Scientist: The target is a Thoeris anti-defense 2-like domain-containing protein from Bacilli.

Target sequence: MTFEEILPGLKAKKKYVRTGWGGAENYVQLFDTIEQNGVALEVTPYFLINVSGEGEGFSMWSPTPCDVLATDWVEVDD

Starting minibinder: GIPLILQLFYKDGKRYKLIVFEKRGGRFYPDFQREFRSEEDVLDWIDELRLEIEDSQYRREGKYHFVYLFARRKKQ

Co-folded model of the target and the binder:
Amino acid sequence: MTFEEILPGLKAKKKYVRTGWGGAENYVQLFDTIEQNGVALEVTPYFLINVSGEGEGFSMWSPTPCDVLATDWVEVDD
Amino acid sequence: GIPLILQLFYKDGKRYKLIVFEKRGGRFYPDFQREFRSEEDVLDWIDELRLEIEDSQYRREGKYHFVYLFARRKKQ
């Protein structure tokens, strides 16, 4: 899928990965709220990338021009 | 002081990752991120920056722990 095609799913908080990433990248996901005492605070939407290995965890992620133009995006279940 | 949110992520045996949100134009946005080897290093950094923690929220998502610290810079 292209980045344009996955964008609605990203806005729905679905997880996506590029099959061409041969590394530790598991998925990217969009977030736009932080909950405080049962109330959702709106924040500027942002992406996190989940990675494996020594740096395992979540990091801030921004698409490169290559990511925006890529056609190898797939949805990650779970 | 200026309000901030510190979004902390960690998993057992892994590094602590933190995103700093700052308020701009009435809305929080993620400004930068840091990585720490331990919870103690996070607390030391918070003290070094003279942040006052006013509230916290905890959320678990799969194997990851999310801690949100609601903070302000101390005025003095």

All structures and effects on binding here are computed predictions, not measurements.

In the first trial, the binder takes K17I in strand 2 and Q57K in strand 4. What happens?

Colleague: Predicted binding is greatly reduced. Binder K17 hydrogen-bonds to target S59 and the backbone of G55, whereas isoleucine can only rest against S59. Binder Q57 lies against target Q36 and hydrogen-bonds to N37, and lysine trades this for a salt bridge with E35. The lost hydrogen bonds probably matter, though neither substitution can be blamed separately. The starting design remains the parent sequence.

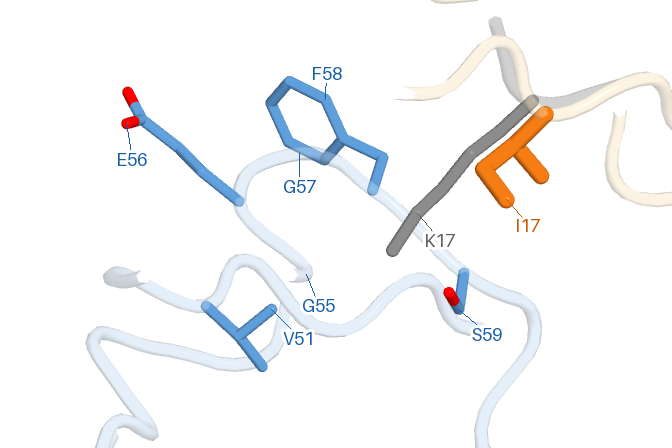
Binder K17I near target G55 and S59, with the old side chain gray, the new one orange and target residues blue. In every panel, a dashed line is a polar contact in that particular model; only those that persist from model to model count as bonds in the text.

Scientist: What about Y29T with Q33Y, both in the binder's strand 3?

Colleague: Predicted binding is essentially unchanged, so neither is kept. Binder Y29 only grazes target T44, while threonine sits against it and forms a hydrogen bond. Binder Y33 still touches target M60, but hydrogen-bonds to S59 where the glutamine bonds to the M60 backbone. The gains and losses may cancel.

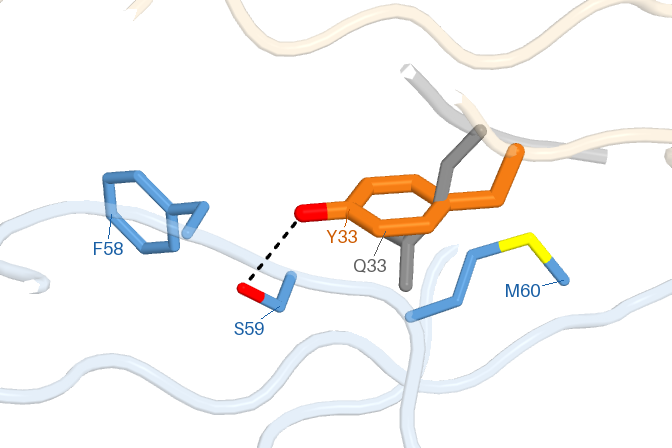
Binder Q33Y beside target F58, S59 and M60.

Scientist: How does I5D, in strand 1, fare?

Colleague: It is strongly disfavored by the calculation and is dropped. Binder I5 makes a hydrophobic contact with target I34. With aspartate, the model cannot settle on a reliable binding arrangement, so there are no new contacts to interpret. A charge next to that nonpolar side chain is probably costly.

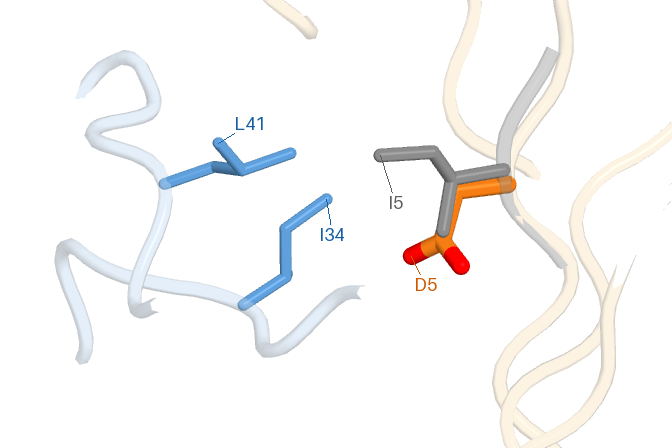
Binder I5D with target I34 and L41.

Scientist: And D31E, in strand 3?

Colleague: The model sees little difference, and the parent sequence stays. Neither acid keeps a consistent contact with the target, and the substitution preserves the charge. In a binder loop, K14 loses its salt bridge with target E56 while R15 gains a hydrogen bond to the backbone of target E54.

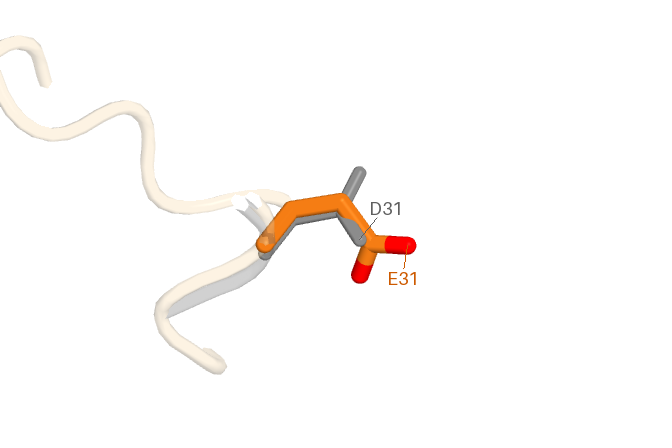
Binder D31E, with no target residue close enough to draw.

Scientist: Along the same strand, what does Q33D do?

Colleague: Predicted binding is improved, and Q33D enters the parent sequence. Like glutamine, aspartate touches target M60 and hydrogen-bonds to its backbone, so the local contacts do not explain the gain. Elsewhere, binder I19 meets target L48 and binder R15 engages target E54 and G55, while binder K14 leaves target E56 and binder F28 loses a hydrogen bond to target T44. The shorter side chain may let the surfaces settle differently.

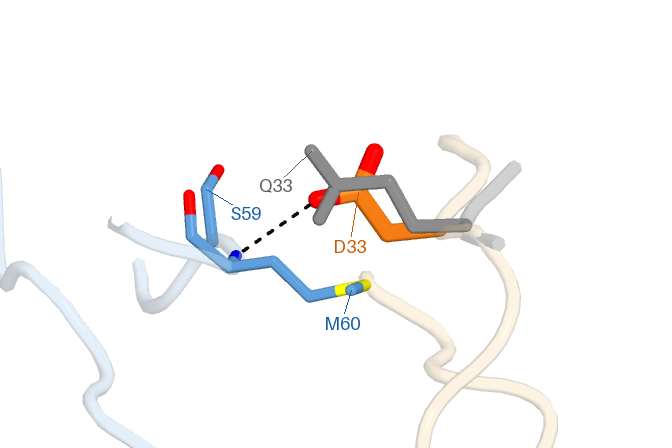
Binder Q33D next to target S59 and M60.

Scientist: Suppose strand 5 takes F70Q.

Colleague: That design is far less likely to bind, by the model, and is set aside. The binder's F70 ring lies across target I34, Q36 and L41. Glutamine retains only Q36, which suggests that covering the two hydrophobic residues is an important part of the ring's contribution. Binder F21 also loses touch with target V43.

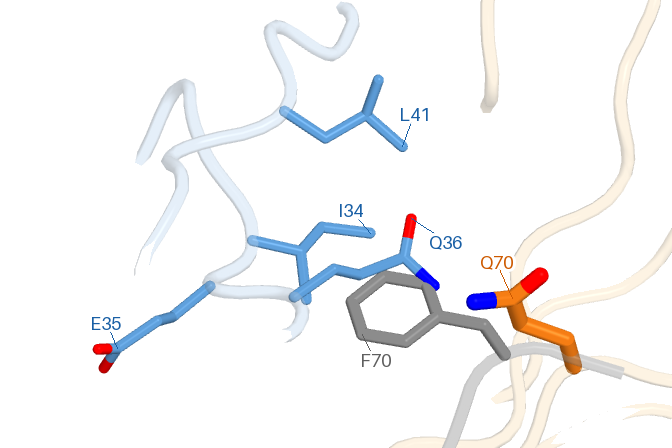
Binder F70Q among target I34, Q36 and L41.

Scientist: What about F70L at that position?

Colleague: It is disfavored by the calculation, though less severely. Leucine is hydrophobic, yet it holds none of the ring's contacts steadily. Binder I5 picks up target L41 and binder Q57 picks up target Q36, apparently without making up the difference. Reach and shape seem to count along with hydrophobicity, and F70 stays.

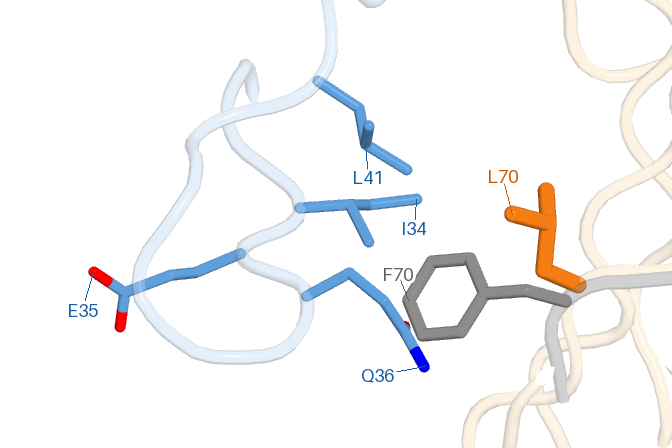
Binder F70L facing target I34, Q36 and L41.

Scientist: And F70I?

Colleague: Predicted binding is reduced relative to the parent sequence, which is retained. Isoleucine reaches target Q36 but misses I34 and L41, and binder I5 again makes contact with L41. A compact, branched side chain seems unable to span the patch as a flat ring does.

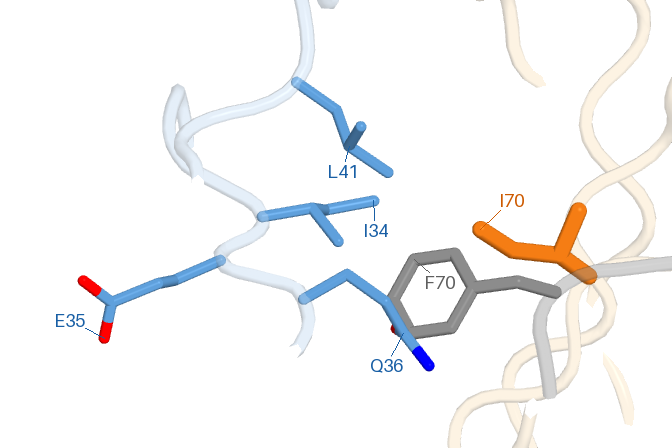
Binder F70I with target I34, Q36 and L41.

Scientist: The next trial combines I19L in strand 2 with F70Y. What comes out?

Colleague: The calculation disfavors the pair, so neither is carried forward. Binder L19 touches target L48 and M60 just as isoleucine does. Binder Y70 keeps target Q36 and adds hydrogen bonds to the backbone of E35 and N37, but gives up I34 and L41. Its hydroxyl may draw the ring away from the hydrophobic patch. Binder R27 and F28 also lose their bonds to target E42, and the two substitutions' effects cannot be separated.

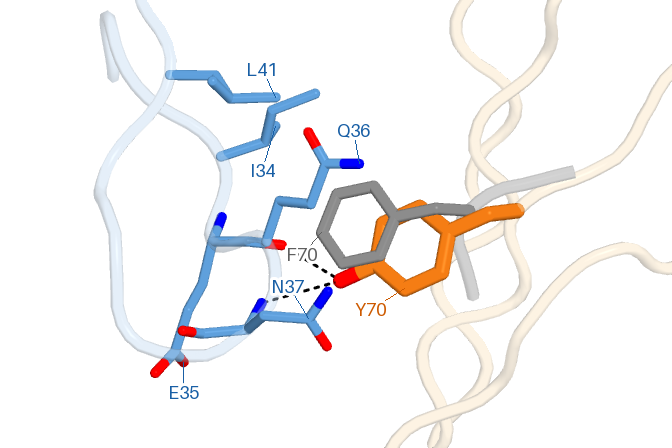
Binder F70Y amid target I34, E35, Q36, N37 and L41.

Scientist: Back in strand 3, how does Y29H do?

Colleague: It makes the design more likely to bind, by the model, and joins Q33D in the parent sequence. Tyrosine leans on target T44, and histidine keeps that contact while adding a hydrogen bond. A ring nitrogen is a suitable partner for a threonine hydroxyl. Still, binder T29 also bonds to T44 with no net gain alongside Q33Y, so histidine's shape may contribute too.

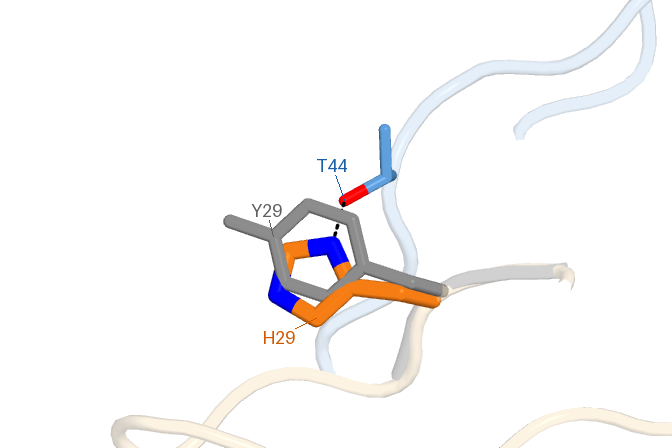
Binder Y29H beside target T44.

Scientist: What follows from F32H in strand 3 together with Y64A in strand 5?

Colleague: Predicted binding is sharply reduced, and both are discarded. Binder position 32 only brushes target M60 with either side chain. Binder Y64, however, hydrogen-bonds to target N50 and E56 and rests on G57 and F58, of which alanine keeps only F58. The salt bridge from binder K11 to target E56 goes too, as does the bond from binder K17 to target G55. Removing the tyrosine is the likelier cause, although it is not tested alone.

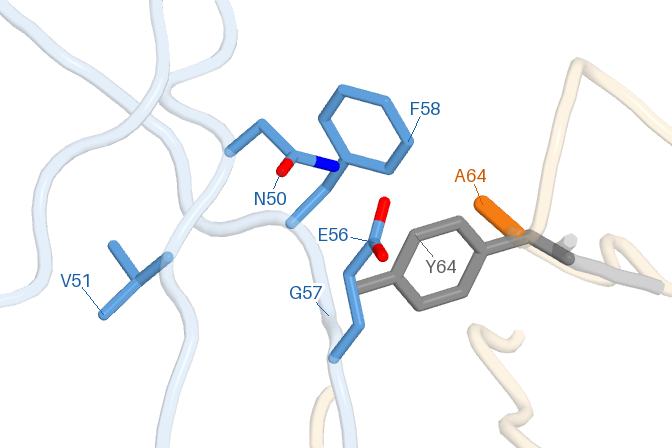
Binder Y64A near target N50, E56, G57 and F58.

Scientist: How about H29S and D31F, both in strand 3?

Colleague: Together they are disfavored by the calculation, leaving the parent sequence as it is. Serine preserves the hydrogen bond to target T44 but lacks histidine's close packing there. The new phenylalanine finds no lasting partner, whereas binder D31 lightly touches target M60. A backbone hydrogen bond between binder F28 and target E42 also disappears. Either substitution could be responsible.

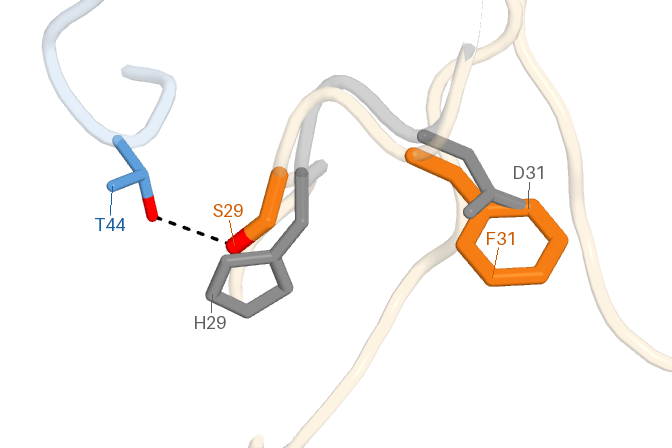
Binder H29S and D31F with target T44.

Scientist: Next is D33F in strand 3 with Y68V in strand 5.

Colleague: By the model, this design is less likely to bind, and it is not kept. Binder F33 lies against target S59 and M60, but its side chain cannot make aspartate's hydrogen bond to the M60 backbone. Binder V68 hardly reaches target I34, which the tyrosine covers. Both losses could plausibly contribute.

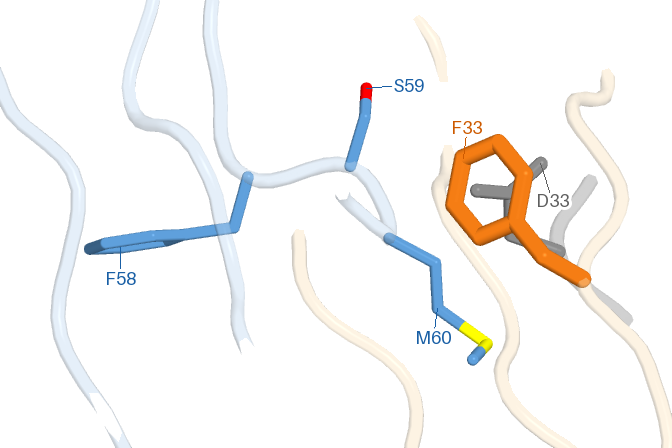
Binder D33F alongside target F58, S59 and M60.

Scientist: What if D31E is paired with Y68F?

Colleague: Predicted binding is reduced, so the parent sequence holds. The contacts do not explain it: either ring at binder position 68 meets target I34, and either acid at binder position 31 just skims target M60. D31E alone is neutral in an earlier parent sequence, which tentatively points to the missing tyrosine hydroxyl.

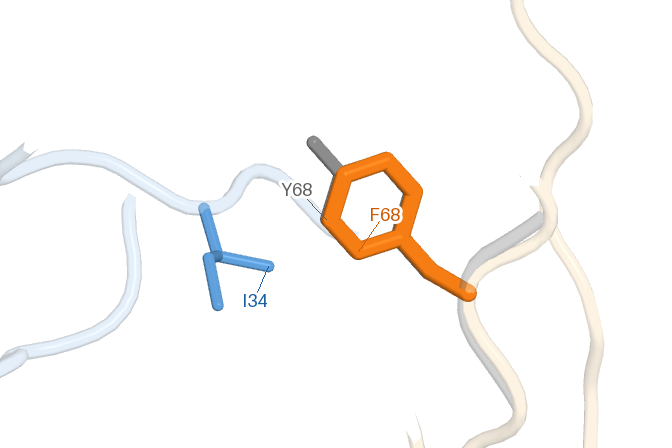
Binder Y68F next to target I34.

Scientist: And D31V on its own?

Colleague: The calculation disfavors it, and D31 stays. Aspartate's faint contact with target M60 gives way to no regular contact at all. Farther along the strand, binder R27 loses packing against target E42 and T44, and binder F28 against target L41, although binder P30 and Q57 gain contacts. The effect may be indirect, through how strand 3 sits.

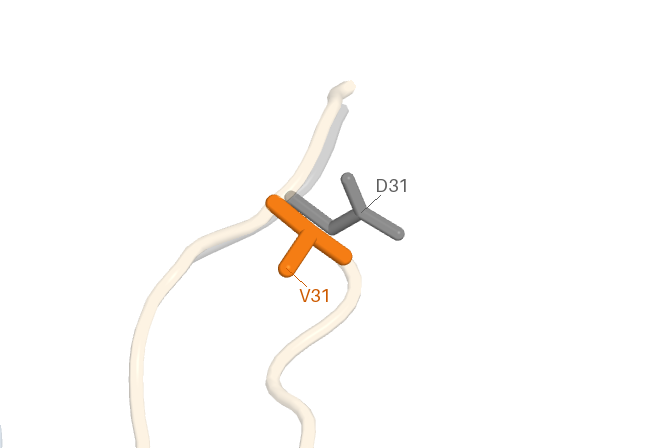
Binder D31V, with no target residue within drawing range.

Scientist: In strand 2, what does F21L do?

Colleague: It leaves predicted binding about level and is not adopted. Binder F21 touches target I34, V43 and Y46, and leucine retains I34 and Y46. A smaller hydrophobic side chain appears sufficient here, unlike at binder position 70.

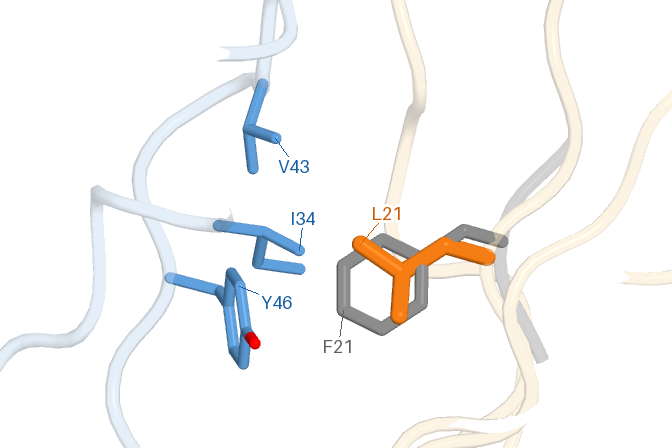
Binder F21L among target I34, V43 and Y46.

Scientist: Now take I19V in strand 2 with F66V in strand 5.

Colleague: The pair is favored by the calculation, and both enter the parent sequence. Locally, contacts are lost: binder V19 keeps target M60 but not L48, and binder V66 gives up phenylalanine's contact with target F58. Elsewhere, binder E61 comes to rest on target F31 and F58, and binder Q7 on target Y46. Valine suits a strand, and less bulk may let neighboring residues approach, but neither substitution can be credited alone.

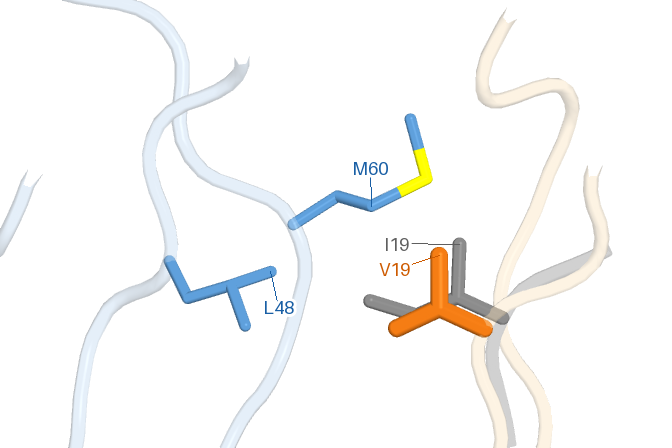
Binder I19V near target L48 and M60.

Scientist: What about R50G, in a binder loop?

Colleague: Predicted binding is practically unchanged, and the parent sequence keeps R50. Neither arginine nor glycine has a persistent contact with the target, which fits a position outside the interface.

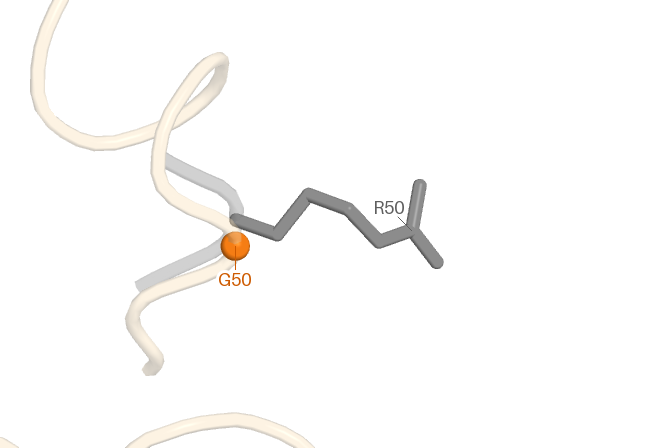
Binder R50G, with no target residue near enough to show.

Scientist: And F21K in strand 2 with D31L in strand 3?

Colleague: The model rates that design less likely to bind, so it is dropped. Binder K21 still touches target I34 and Y46 but loses V43, and binder Q7 no longer packs against Y46. Binder L31, like the aspartate, only glances off target M60. A charge in the hydrophobic patch may be costly, but D31V is disfavored alone, so the leucine could also be responsible.

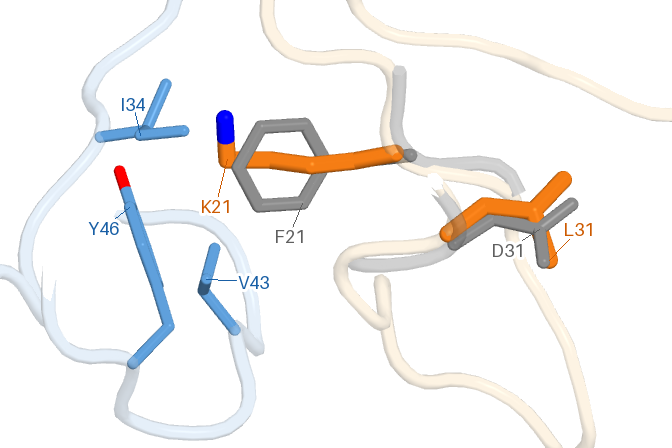
Binder F21K and D31L with target I34, V43 and Y46.

Scientist: Which design comes out best overall?

Colleague: The one carrying I19V, Y29H, Q33D and F66V. Its predicted binding is greatly improved over the start, and its interface is modelled with confidence.

Final sequence: GIPLILQLFYKDGKRYKLVVFEKRGGRFHPDFDREFRSEEDVLDWIDELRLEIEDSQYRREGKYHVVYLFARRKKQ

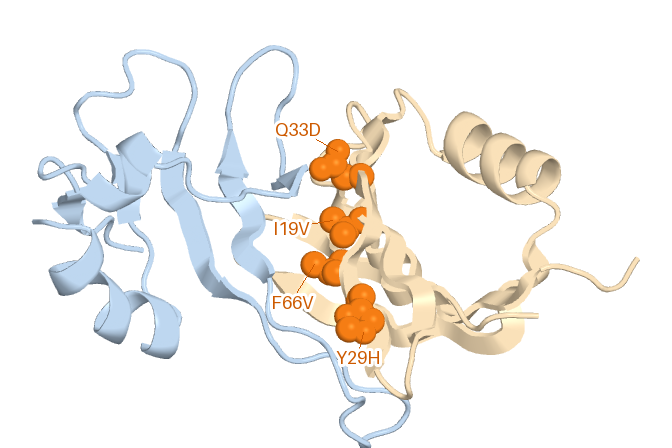
The final complex, with the target pale blue, the binder pale orange and side chains that differ from the start as orange spheres.

Scientist: So what does this target want from a binder?

Colleague: The predictions favor hydrophobic cover over target I34, L41, V43 and Y46, supplied by binder I5, F21, Y68 and F70. Phenylalanine is preferred at position 70 over every alternative tried, while position 21 tolerates leucine. Binder strand 3 pairs with the backbone of target E42 and T44 through F28. Along that strand, binder R27 forms a salt bridge with target E42, histidine is favored at 29 opposite target T44, and aspartate at 33 opposite the target's M60 backbone.

Around target F58, the favored design keeps the rings of binder F9 and Y64, with small valines together at 19 and 66. It also gives the target's loops polar partners: binder K11 and Y64 for target E56, binder K17 for target G55, and binder D55 and Q57 for target Q36 and N37.

The predictions argue against an acid at binder position 5, a polar or aliphatic replacement at 70, and probably hydrophobic residues at 31. From paired substitutions, they also caution against a charge at 21 and against removing the hydrogen-bonding groups at 17, 33, 57 and 64.